Nanobody variants against a Rhizobiaceae DprA winged helix domain-containing protein

Target sequence: MSRFEDIEAATLERLRALKAKPEVTINLIDMGMPLNAAGYSQEDILTVLLALEQEKIIALAPGNRLLILKDLPQ

Starting nanobody (VHH), numbered sequentially along the chain: EVQLVESGGGLVQPGGSLTLSCAASGFTSSNNITAWYRQAPGKKRELVAAITSDGNIYYMDSVKGRFTISRDNAKNSVYLQMNSLRAEDTAVYYCARLGLIDEGQSSWGQGTLVTVSS

In silico complex, binder last:
Amino acid sequence: MSRFEDIEAATLERLRALKAKPEVTINLIDMGMPLNAAGYSQEDILTVLLALEQEKIIALAPGNRLLILKDLPQ
Amino acid sequence: EVQLVESGGGLVQPGGSLTLSCAASGFTSSNNITAWYRQAPGKKRELVAAITSDGNIYYMDSVKGRFTISRDNAKNSVYLQMNSLRAEDTAVYYCARLGLIDEGQSSWGQGTLVTVSS
Repeated sequence: MSRFEDIEAATLERLRALKAKPEVTINLIDMGMPLNAAGYSQEDILTVLLALEQEKIIALAPGNRLLILKDLPQ
Repeated sequence: EVQLVESGGGLVQPGGSLTLSCAASGFTSSNNITAWYRQAPGKKRELVAAITSDGNIYYMDSVKGRFTISRDNAKNSVYLQMNSLRAEDTAVYYCARLGLIDEGQSSWGQGTLVTVSS
């Protein structure tokens, strides 16, 4: 499994722990702080979020908000 | 706090080219990803392109091969070169400097309009 896939899996697990469902808004700090404490840099986490946004699974928005647009991939 | 100003938008014919610029001023952090987003009338904002602090580059599928993102650190600026423009590229283009943890929230510019019309 590549490093991106490791970070992606951790990010998706974190989003699931935060009860991510379509139309839910998640605070980026609540999402990111545990991942950063586990050793993933801000840039690593944001790179995964950009990939998810490219796939229209999430949308980043002003105010440290992350909108869930679709069910998370497995 | 970072302030972002977009420029370079305008009216262009299909097949034409434009260069968008995103200049950052004010307090800046060393950790940033800069991205271009766009929003067409009646549509949701969508990611167009992004460049990481390490220089990794991402594009949405519909612009690959036509758009190029680049960075000039000496000018605190990021550029989006748009070639082979199509009517569907018409939108307000926003730059954003994405933040997650230490620098607070992301910073977003006010936008620059690109109209592709014959």

All structures here are computed models, and the binding outcomes are predictions drawn from them, not measurements.

1. Predicted binding verdict for L98T in the binder: worsened. L98, in CDR3, rests against target leucines L46, L50 and L60. The variant cannot be placed reliably on the target, so its contacts are unknown, but threonine is probably too short and polar for this hydrophobic patch. L98 stays.

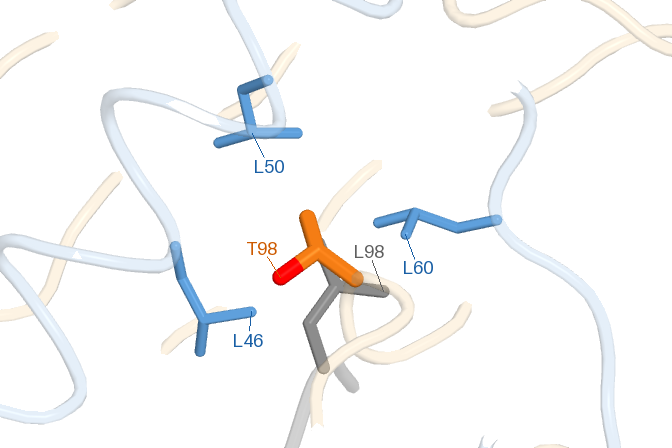
L98T laid onto the earlier design's pose, with the old side chain gray, the new one orange, and target L46, L50 and L60 blue. Throughout, dashed lines are the polar contacts of just the one model drawn; only those that persist from model to model count as bonds in the text.

2. Q105H is worth a look, because it leaves predicted binding about where it is. The CDR3 glutamine lies against N64 in a target loop, and histidine keeps that contact while adding a hydrogen bond. The extra bond may only replace one with water. The starting sequence remains the best design so far.

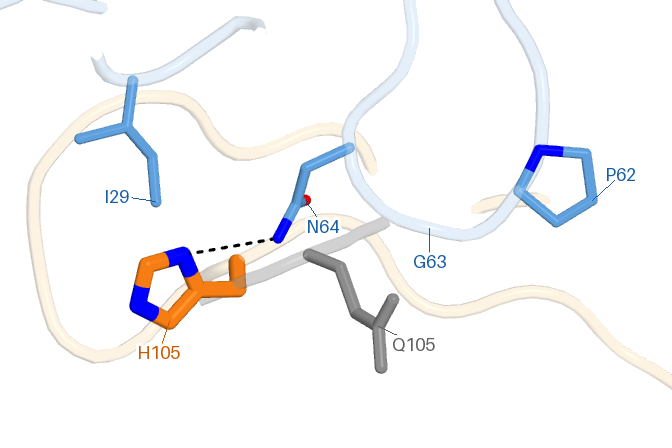
Q105H beside target I29, P62, G63 and N64.

3. The short version for L100N with I101H: likely worse binding. In CDR3, L100 nestles among target L28, G32, Q42, I45 and L46, I101 touches target N36 and Q42, and both make backbone hydrogen bonds with Q42. The more polar pair yields no dependable pose. Lost hydrophobic packing is a plausible cause, though this round cannot separate the edits. Both are dropped.

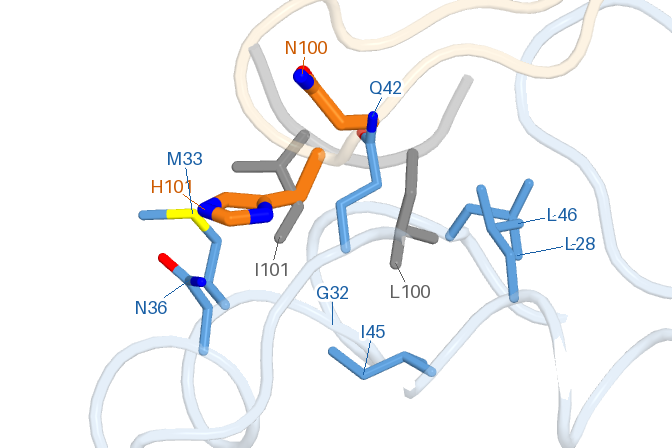
L100N and I101H laid onto the earlier pose, with target L28, G32, M33, N36, Q42, I45 and L46.

4. Where Y58R is made, the binder's predicted affinity climbs. The CDR2 tyrosine only grazes target T47, whereas arginine lies against target L50 and A51 and hydrogen-bonds to Q54. Its long aliphatic stem and polar tip seem to suit this mixed stretch of helix. Binder framework residue R45 also picks up target A61. Y58R is carried forward.

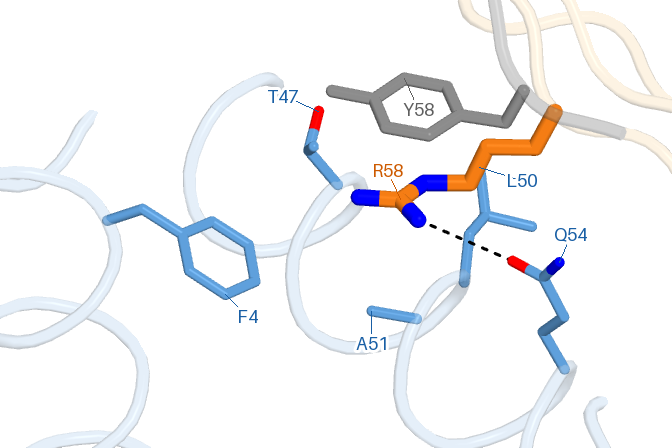
Y58R with target F4, T47, L50, A51 and Q54.

5. The calculations indicate that A50G with L98G strongly disfavors complex formation. Binder A50, in CDR2, touches target L50, while binder L98 covers target L46, L50 and L60. No trustworthy pose emerges for the variant. Removing both side chains presumably uncovers the leucine patch and may loosen the binder's backbone, but each edit's share is unknown. Neither is kept.

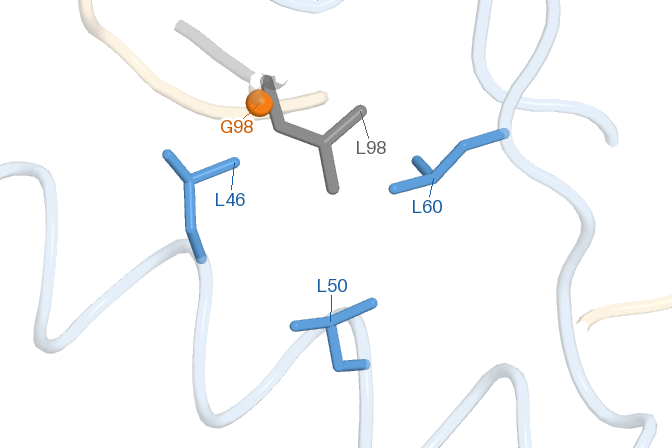
L98G laid onto the earlier pose, with target L46, L50 and L60.

6. With S106L, the binder's modeled hold on the target loosens. This CDR3 serine makes only glancing contact with target L28 and N64, and the leucine variant has no reliable placement. The contacts do not explain the loss, though a bulkier residue might disturb the shape of the loop. S106 stays.

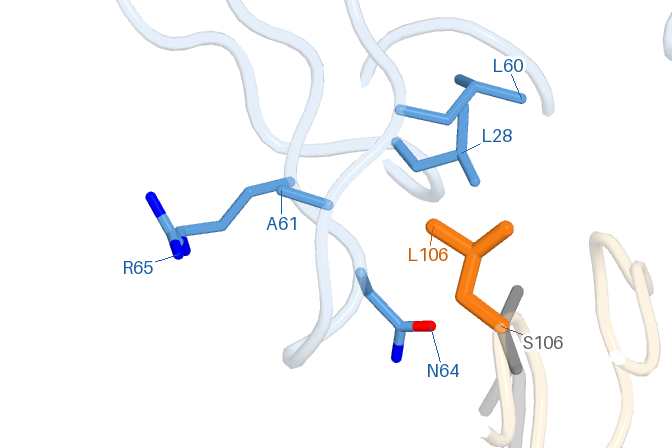
S106L near target L28, L60, A61, N64 and R65.

7. Predicted binding verdict for A50Y: greatly improved. Both alanine and tyrosine touch target L50, and the larger side chain may fill the space beside it better. The surroundings shift too: binder M60 gains target Q54, while binder I33, R45 and R58 lose their packing with target L46, A61 and A51, respectively. These contacts alone do not account for so large a gain. A50Y joins Y58R in the best design so far.

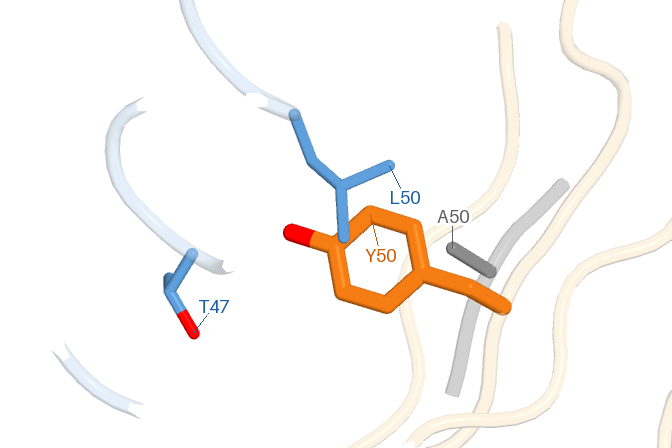
A50Y beside target T47 and L50.

8. S106T deserves a look, because it is predicted to impair binding. In the best design so far, binder S106 has a backbone hydrogen bond with target N64. Threonine loses it and merely skims target L28 and N64, and binder M60 comes away from target Q54. Since leucine also does worse here, the position may have little room for anything beyond serine, which is retained.

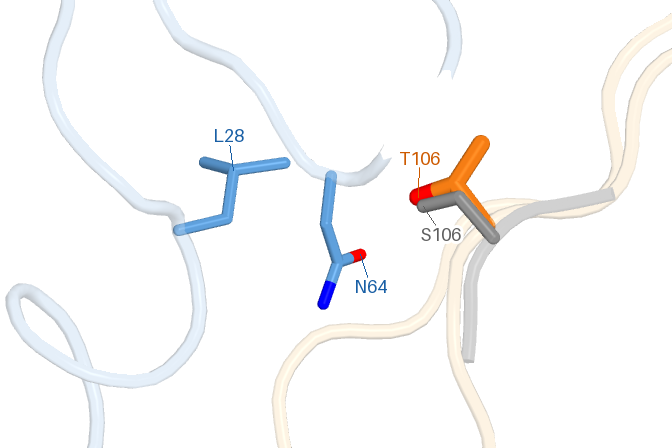
S106T with target L28 and N64.

9. The short version for G99L: likely worse binding. The CDR3 glycine only brushes target L28, Q42 and L46. Leucine packs against Q42, and binder I33 regains target L46, but the backbone hydrogen bond between binder S106 and target N64 disappears. Glycine may permit a loop conformation that matters more than the added packing. The edit is set aside.

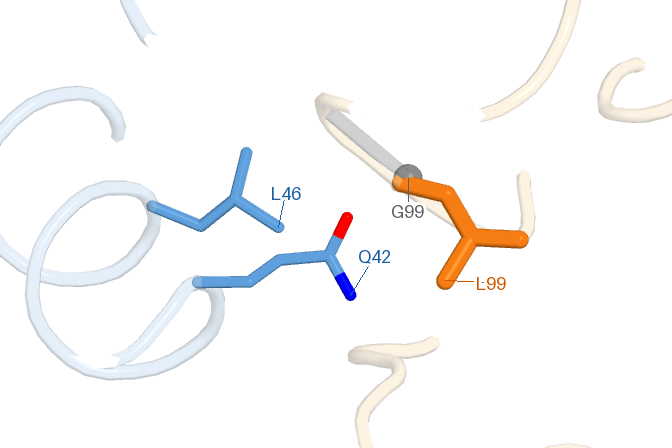
G99L beside target Q42 and L46.

10. Where L100P is made, predicted affinity falls sharply. Proline gives up leucine's packing among target L28, G32, Q42, I45 and L46, along with the backbone hydrogen bond to Q42, which it now hardly reaches. Binder I101 moves onto target L28 and L46, and binder D102 makes a backbone hydrogen bond with Q42, while binder M60, L98 and Q105 lose target Q54, L60 and N64, respectively. Proline lacks both leucine's reach and a backbone NH, and the rearranged loop apparently cannot compensate. L100 stays.

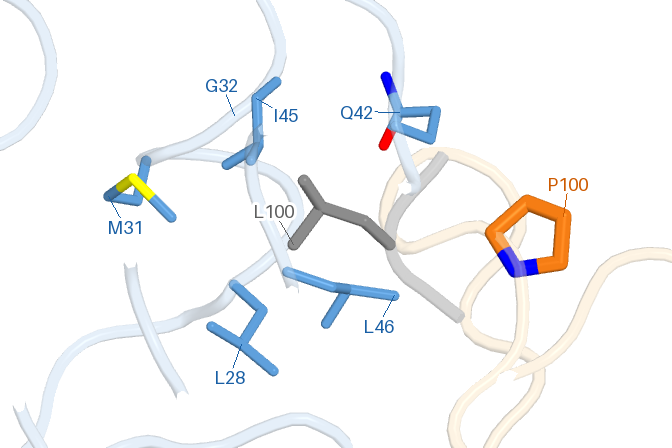
L100P with target L28, M31, G32, Q42, I45 and L46.

11. The calculations indicate that I101Y is roughly neutral toward complex formation. Binder I101 currently touches target M33 and N36 and has a backbone hydrogen bond with Q42. Tyrosine preserves all this, and also lies against target G32 and hydrogen-bonds to its backbone. The site seems to accept a ring without rewarding the added contacts, so I101 is kept.

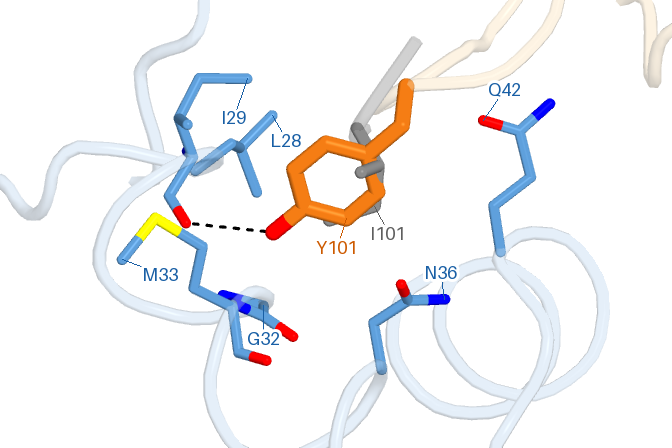
I101Y with target L28, I29, G32, M33, N36 and Q42.

12. With N31Y and D54S, the binder's predicted hold tightens. In CDR1, N31 has no consistent partner, whereas tyrosine lies against target Q42, E43 and L46. In CDR2, D54 puts a negative charge near target E43, whereas serine makes both backbone and side-chain hydrogen bonds with it. Binder T52 gains packing and a hydrogen bond with E43 as binder S53 loses its bonds there, and binder I33 shifts from target L50 to L46. New packing, relief of charge repulsion or both could be responsible. Both edits are carried forward.

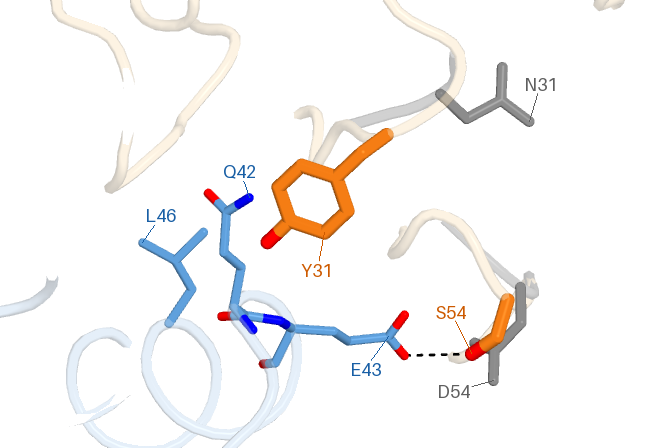
N31Y and D54S with target Q42, E43 and L46, the old binder laid onto the new pose.

13. Predicted binding verdict for I33S: worsened. The CDR1 isoleucine sits against target E43 and L46, while serine scarcely reaches L46. Binder Y31, L100 and E103 also lose contact with target L46, G32 and N64, respectively, although binder S53 recovers a hydrogen bond to target E43. A small polar residue probably leaves this part of the helix poorly covered. The edit is dropped.

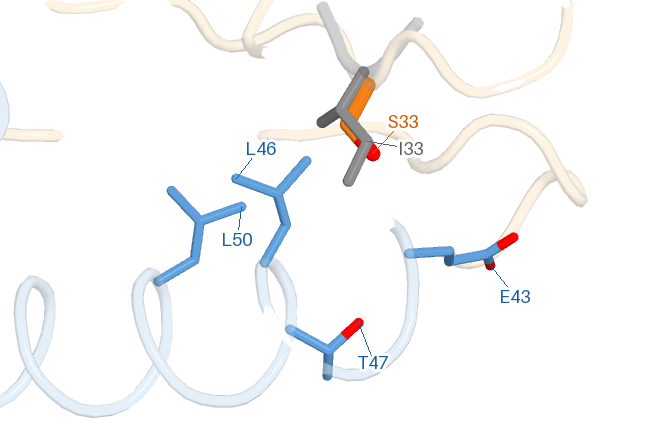
I33S with target E43, L46, T47 and L50.

14. I33V is worth a look, because it improves predicted binding. Where isoleucine touches target E43 and L46, valine touches L46 and L50, so a slightly smaller nonpolar side chain may seat better on the leucines. Binder S53 gains a hydrogen bond to target E43. The improvement comes even though binder Y31 loses target Q42 and L46 and binder E103 loses target N64. I33V enters the best design so far.

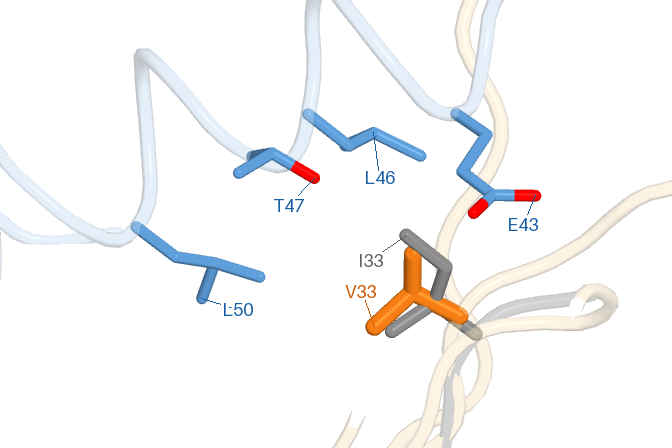
I33V with target E43, L46, T47 and L50.

15. The short version for V33W: likely worse binding. Tryptophan keeps valine's contacts with target L46 and L50 and extends to E43 and T47. Binder Y31 gains packing with target Q42 and hydrogen bonds with E43, while binder S53 loses its bond to E43. Broader contact does not help here, perhaps because the bulky ring crowds the neighboring CDR2 loop. V33 stays.

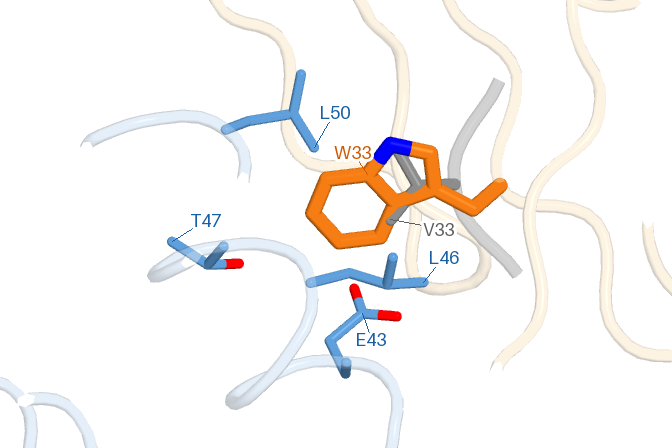
V33W with target E43, L46, T47 and L50.

16. Where G99Y is made, the expected affinity slips. Like glycine, tyrosine only grazes target L28, I29, Q42 and L46, and it adds a faint touch on N64. Binder E46 gains a salt bridge with target K56 and binder E103 reaches target I29, but binder V33 loses target L50. Together with G99L, this suggests that the loop benefits from glycine's small size or flexibility. G99 is retained.

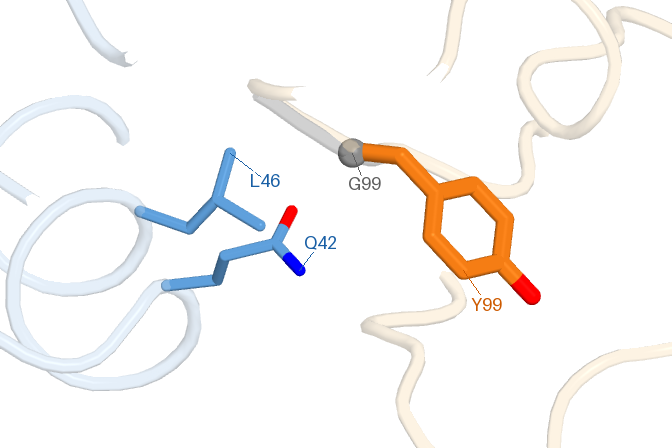
G99Y beside target Q42 and L46.

17. The calculations indicate that Y50N with D102R makes little difference to complex formation. Asparagine still touches target L50. In CDR3, D102 brushes target I29, and arginine brushes both I29 and M33. Binder E46 gains a salt bridge with target K56, while binder V33, S53 and M60 lose their contacts with target L50, E43 and Q54, respectively. A ring may therefore be dispensable at binder position 50, although the edits could be offsetting each other. Neither is carried forward.

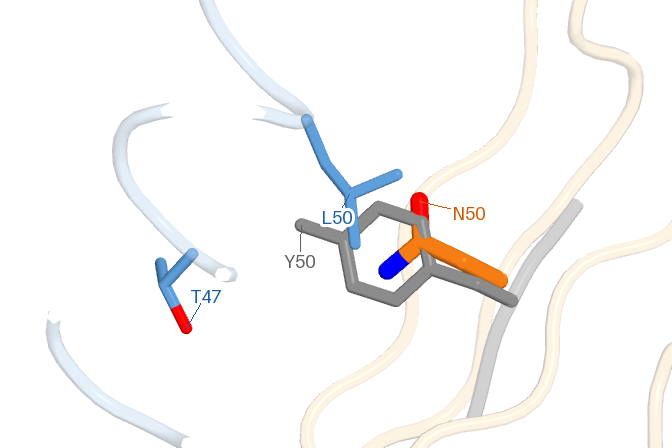
Y50N beside target T47 and L50.

The best design overall comes from round 14. It carries N31Y, I33V, A50Y, D54S and Y58R, its interface is modeled with confidence, and its predicted binding is far better than that of the starting nanobody.

Final sequence: EVQLVESGGGLVQPGGSLTLSCAASGFTSSYNVTAWYRQAPGKKRELVAYITSSGNIRYMDSVKGRFTISRDNAKNSVYLQMNSLRAEDTAVYYCARLGLIDEGQSSWGQGTLVTVSS

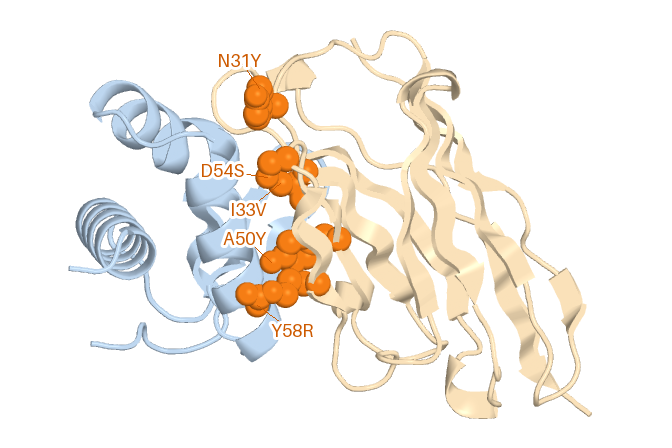
The whole final complex, with the target pale blue, the binder pale orange, and side chains that differ from the start as orange spheres.

What the predictions favor for this target is, first, well-fitted hydrophobic cover for its L46, L50 and L60 patch and the neighboring site around L28 and I45. Binder leucines at 98 and 100 supply much of it. Valine does best of the residues tried at binder position 33, and position 101 accepts isoleucine or tyrosine. At binder position 50, tyrosine is strongly favored over alanine, though asparagine does about as well when paired with D102R.

Around that core, the models favor neutral hydrogen-bonding side chains at binder positions 52 to 54, facing target E43, with the caveat that D54S is tested only alongside N31Y. Arginine is preferred to tyrosine at binder position 58, although neither R58 nor Y31 is among the final model's main contacts. The framework takes part too, with Y37 against target E53 and W108 against target L60, A61 and P62, but no round tests those positions.

The predictions argue against small or polar replacements for the CDR3 leucines, proline at binder position 100, serine or tryptophan at 33, and larger residues in place of binder G99 or S106. Extra hydrogen bonds from binder positions 101 and 105 bring no clear predicted gain, so a new contact alone is a poor reason to keep an edit.